User: How can a binder cover exposed hydrophobic side chains on helices while satisfying the charged residues around them? That is the problem posed by the KEOPS complex Pcc1-like subunit from a Euryarchaeota archaeon.

Target: MQKAFLEFHHPRADVIERALKPESAEPMPKTSVRISKDGDRITLDIESQDMNGLRAAINSYLRWIDMTVRITDRIGE

Starting 90-residue minibinder: EKLYLLTKDGEEKEFDNYKEAVKFLKKQFPDPEERKQYLKLTYRIFELVDDPKAKKKLFNYLQAFIAAEYGEDKIPKSYKELKEFMEKYQ

The two are predicted to dock like this:
Amino acid sequence: MQKAFLEFHHPRADVIERALKPESAEPMPKTSVRISKDGDRITLDIESQDMNGLRAAINSYLRWIDMTVRITDRIGE
Amino acid sequence: EKLYLLTKDGEEKEFDNYKEAVKFLKKQFPDPEERKQYLKLTYRIFELVDDPKAKKKLFNYLQAFIAAEYGEDKIPKSYKELKEFMEKYQ
């Protein structure tokens, strides 16, 4: 079992976590993602049966985090 | 009225019409699946945000993304039309 843990902080973690959470509910063979929030802290627990699945999930979620954070930052201005 | 899109770097870029905004959006995000993901995430944020200024800004972004993926004839003109569109084209 291959594992990765991602953590970041954002003042609008409530919006970011809720926007991202439906992606983690999509069935992914060999791979699971759990998103949680504690205050401004967001964590992702990523598990995959192999390194290719782990890498793909990490890359996808980093892209989606980046998109979501950029949108959220822009509307707060 | 001017059209605005968010760049990859988080800045806004202004366009005179949807045709130019679509051209830019497809150049910035050449993968159509990635553009559809960006539309989906933007709509989720739109639903979560209550501030009227923020919702209007997100609505304008969503109009441009819909023009890019579905054509100018599909652009919603109200929040109700946007919700109806997104329910049809999930």

Advisor: The binder's second helix lays Y38, L41 and I45 across target W64, M67 and I71. Its third helix covers target I75, while polar groups meet target E23, R70 and R74. All structures and binding outcomes here are computed, not measured.

User: Does L48->R + A54->Y cost any binding?

Advisor: Yes, predicted binding falls sharply. Binder L48 originally touches target V15, R18 and A19, and A54 touches target I75. The variant has no reliable pose, so crowding is only a guess.

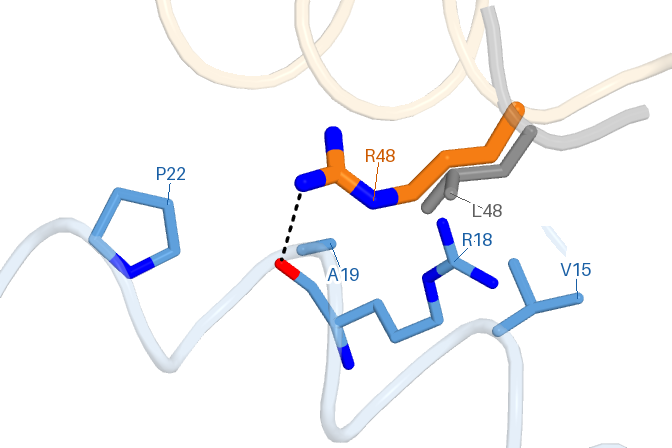
L48->R (old side chain gray, new orange) beside target V15, R18, A19 and P22 (blue). Dashes in these pictures mark polar contacts in a single prediction; the text counts only contacts that most of the models share.

User: Does D9->Y + L58->Y weaken or strengthen association?

Advisor: It greatly weakens predicted association. In the parent, D9's backbone hydrogen-bonds to target R70 and L58 rests on target I75. The variant cannot be placed confidently, and neither mutation can be singled out.

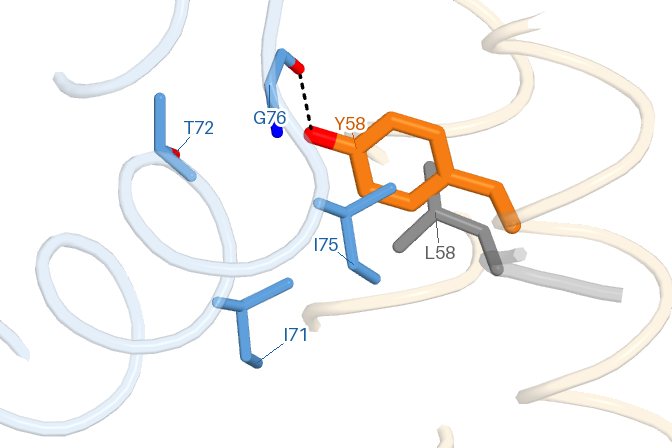
L58->Y beside target I71, T72 and I75.

User: Rate K8->E + L48->Y for affinity.

Advisor: Null, the predictions suggest. Binder position 8 trades its backbone hydrogen bond to target R70 for a salt bridge, and Y48 hydrogen-bonds to target D14. Losses, including binder D9's backbone bond, may offset these gains.

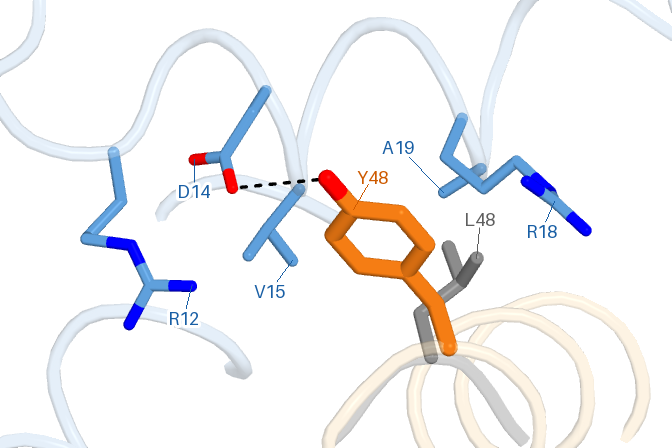
L48->Y beside target D14, V15 and R18.

User: Does E34->D enhance binding?

Advisor: No, predicted binding is about the same. The shorter acid on helix 2 exchanges packing against target M67 for a salt bridge with R63, apparently an even trade.

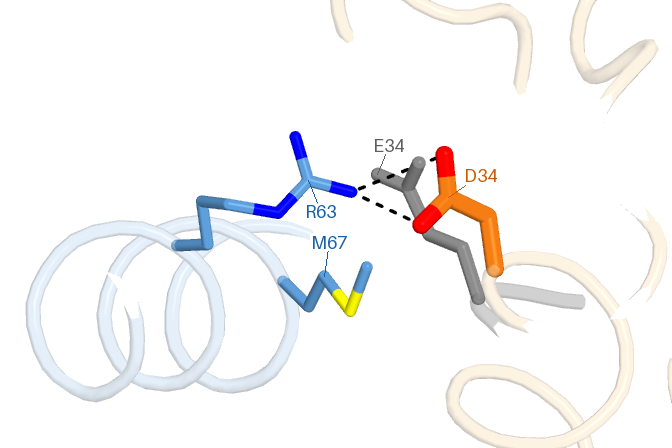
E34->D beside target R63 and M67.

User: What is the verdict on I45->L?

Advisor: Unfavourable; modelled binding drops. Leucine keeps target T68 and I71 but shifts from V15 to A19, while binder K40 and R44 each lose a polar contact. Isoleucine's shape may seat the helix better.

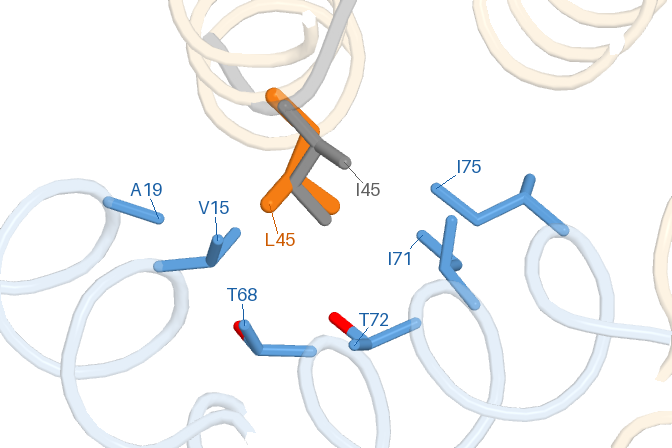
I45->L beside target V15, A19, T68 and I71.

User: Is I45->Y an upgrade over the parent?

Advisor: No, it is a large predicted downgrade. Tyrosine reaches further, hydrogen-bonding to target T68 and T72, but binder Q37 and K57 lose their hydrogen bonds. The ring plausibly wedges the surfaces apart.

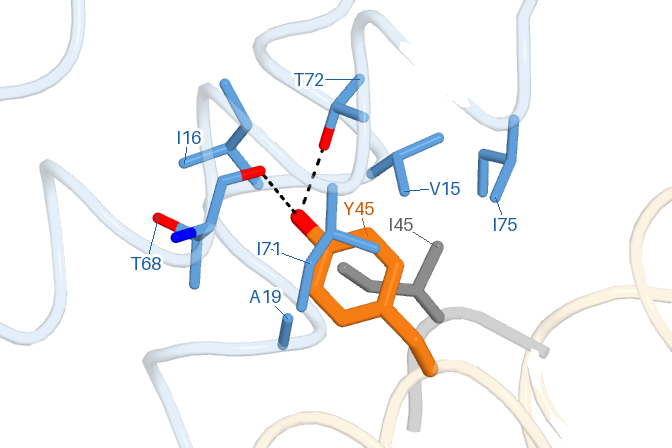
I45->Y beside target V15, T68, I71 and T72.

User: Does E34->D + Q37->L + I45->V cost anything?

Advisor: Yes, predicted binding declines. Binder D34 pairs with target R63, but L37 forfeits glutamine's hydrogen bond to target E23, and V45 retains only target I71. Since E34->D alone is neutral, suspicion falls on the other two.

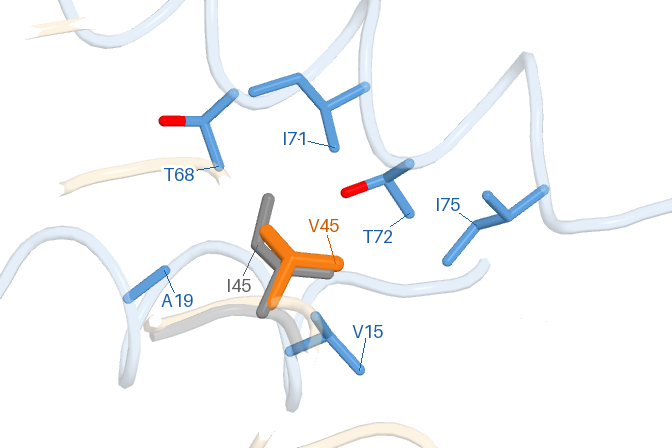
I45->V beside target V15, T68 and I71.

User: Does Q37->H + R44->F + A54->V weaken or strengthen association?

Advisor: It weakens modelled association severely, leaving no dependable pose. The parent's R44 bonds to target E23 and the A19 backbone, which phenylalanine cannot do, though this round does not isolate that loss.

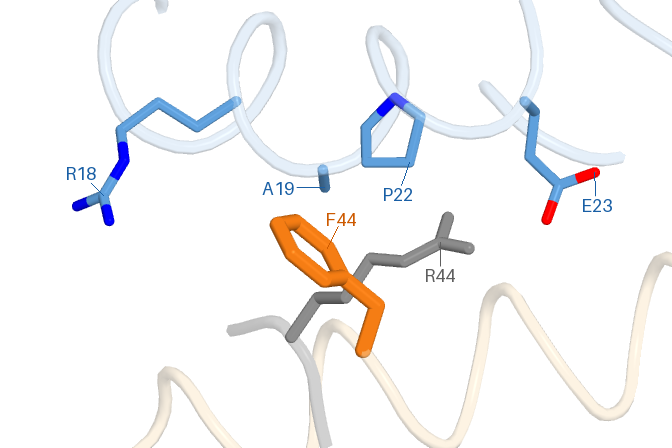
R44->F beside target A19, P22 and E23.

User: Rate the binder's K74->F for affinity.

Advisor: Positive by prediction, and this becomes the parent. Neither side chain at this loop position steadily touches the target. Binder E11 and Y61 gain contacts with target R74 while binder K57 loses one, so the effect seems indirect.

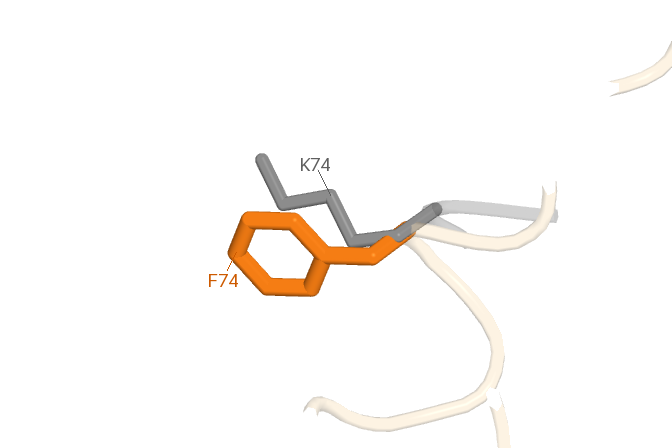
K74->F, with no target residue close enough to draw.

User: Does T42->A + L48->A enhance binding?

Advisor: Yes, predicted binding improves, and both mutations carry forward. Binder position 42 still only grazes target I71. Where L48 touches target R18 and A19, A48 touches V15 and R18, hydrogen-bonding to the latter through its backbone. Binder V49, L58 and Y61 gain packing, suggesting a closer fit.

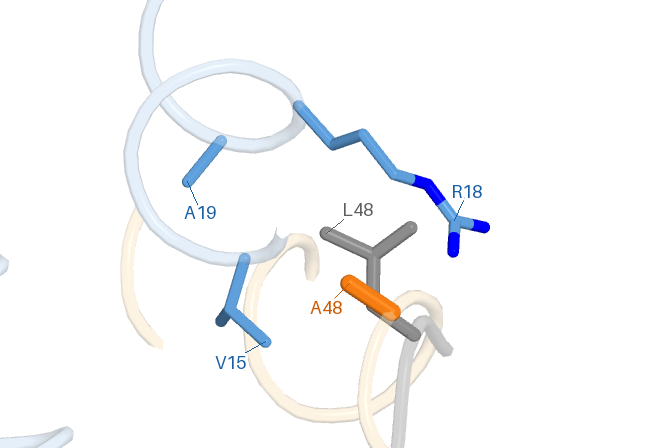
L48->A beside target V15, R18 and A19.

User: What is the verdict on D9->E + Q28->E + Y38->W?

Advisor: Favourable; computed binding rises, making this the parent. Binder E9 keeps the backbone bond to target R70 and adds packing there. W38 covers target M67 and I71 as tyrosine does, with a broader ring, and binder E28 makes no lasting contact. The credit cannot be divided.

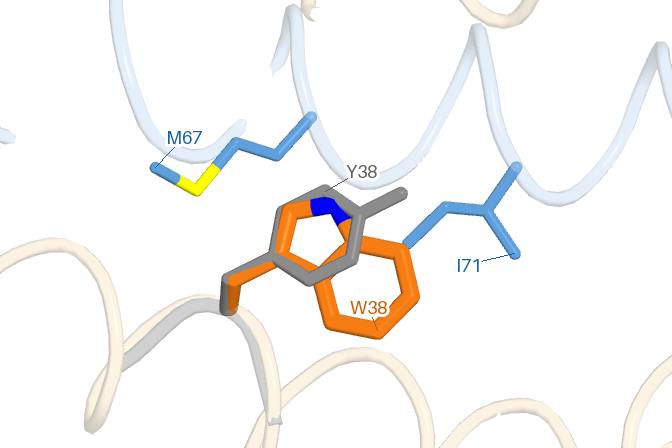
Y38->W beside target M67 and I71.

User: Is K8->L an upgrade?

Advisor: No, it is a steep predicted downgrade. Binder positions 8 and 9 both lose their backbone bonds to target R70. Leucine may reshape the loop, so a side chain can matter even where the backbone makes the contact.

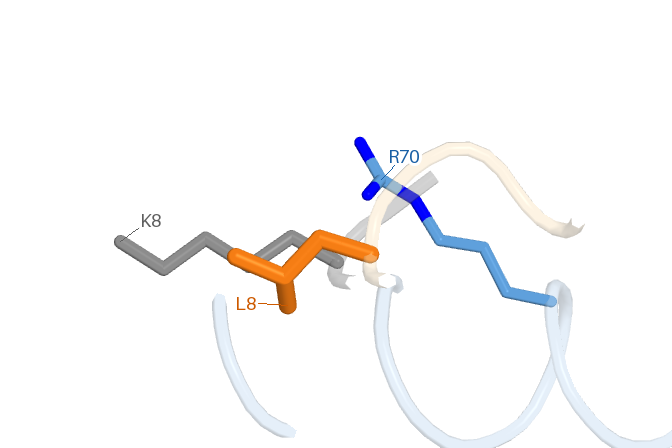
K8->L beside target R70.

User: Does K8->L + W38->A + L58->I cost any binding?

Advisor: Yes, the predicted loss is large. The binder loop again releases target R70, A38 scarcely reaches target M67 and I71, and I58 keeps target I75 but loses I71. K8->L is damaging alone, so the others' cost is unclear.

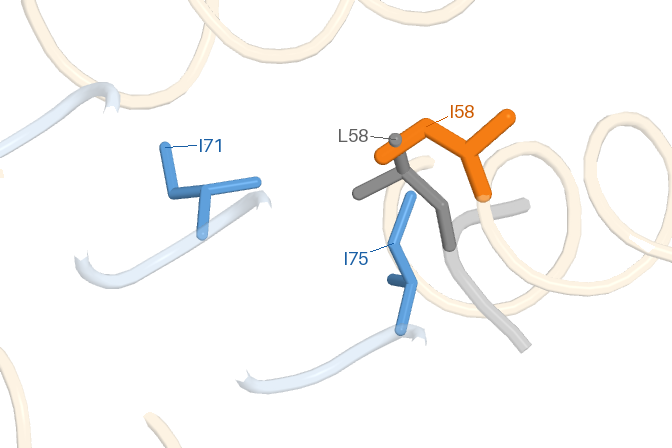
L58->I beside target I71 and I75.

User: Does E9->K weaken or strengthen association?

Advisor: Neither, in the predictions. Lysine keeps the backbone bond and packing with target R70, although binder K8's bond disappears. Charge seems secondary at position 9.

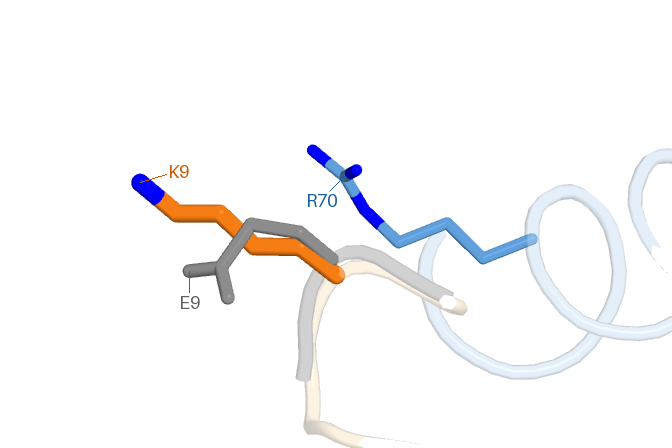
E9->K beside target R70.

User: Rate E11->L + L58->I + Y61->F for affinity.

Advisor: Strongly negative, as modelled. On the binder's second strand, L11 loses the salt bridge to target R74. Binder I58 releases target I75, and F61 moves from target R74 and I75 to M67 and I71. Together they appear to loosen the hold on that helix's end.

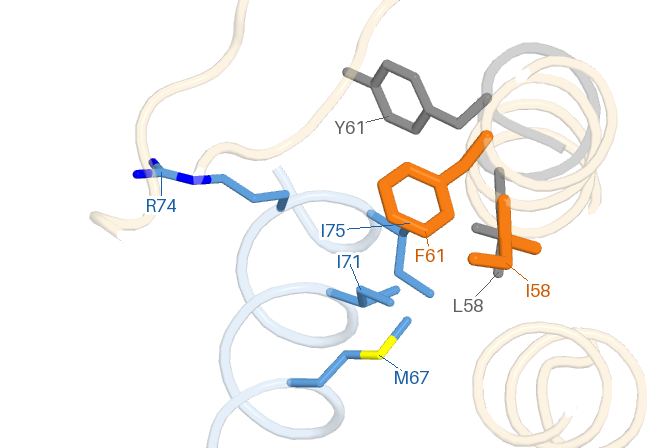
Y61->F and L58->I beside target M67, I71, R74 and I75.

User: Does L6->V + L41->R enhance binding?

Advisor: No, expected binding falls steeply. Binder V6 still touches target R74. R41 abandons target M67 for bonds to E23 and A19, while binder Q37 loses its bond to target E23. Arginine may sacrifice hydrophobic packing to compete for an occupied partner.

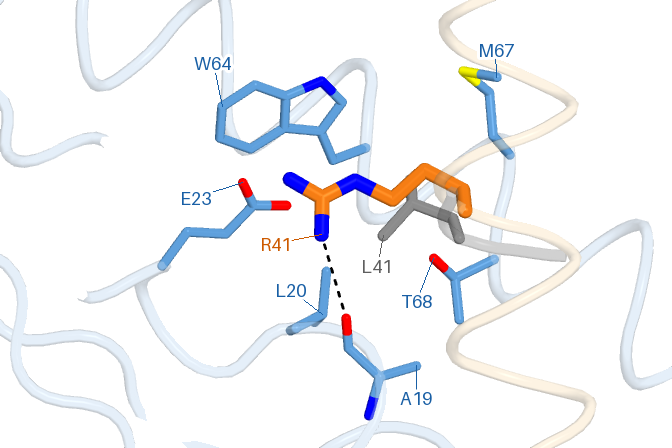
L41->R beside target A19, E23, W64 and M67.

User: What is the verdict on E9->S + G10->Y + A42->I?

Advisor: Very unfavourable for predicted binding. Binder Y10 adds packing against target M67, R70 and I71, but binder positions 8 and 9 lose their backbone bonds, and I42 still only brushes target I71. The added packing apparently cannot compensate for a disturbed loop.

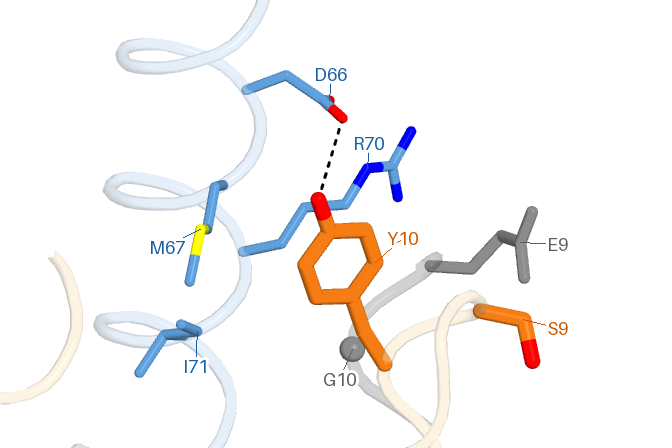
G10->Y and E9->S beside target D66, M67, R70 and I71.

User: Which design comes out best?

Advisor: The one carrying D9->E + Q28->E + Y38->W + T42->A + L48->A + K74->F, whose confidently modelled interface is predicted to bind far better than the start.

Final sequence: EKLYLLTKEGEEKEFDNYKEAVKFLKKEFPDPEERKQWLKLAYRIFEAVDDPKAKKKLFNYLQAFIAAEYGEDFIPKSYKELKEFMEKYQ

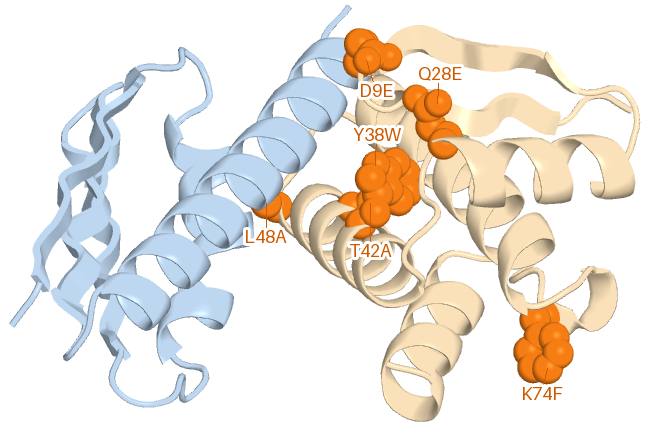
The final complex, target pale blue and binder pale orange, with side chains that differ from the start as orange spheres.

User: What does this target want from a binder?

Advisor: The predictions favour a fitted hydrophobic centre: an aromatic at binder position 38 over target M67 and I71, leucine at 41 against target W64 and M67, and isoleucine at 45 among target V15, T68 and I71. Binder L58 and Y61 cover target I75. Alanines at binder 42 and 48 help as a pair, and phenylalanine at binder 74 helps without steady contact.

Around that centre, they favour polar partners: binder Q37, K40 and R44 for target E23, binder E11 for target R74, and a loop with polar residues at 8 and 9 offering its backbone to target R70. Avoid leucine at binder 8 and leucine or tyrosine at 45. Less certainly, since the evidence comes from combined mutations, avoid charge at 41, bulk at 10, and hydrophobic replacements for those polar partners.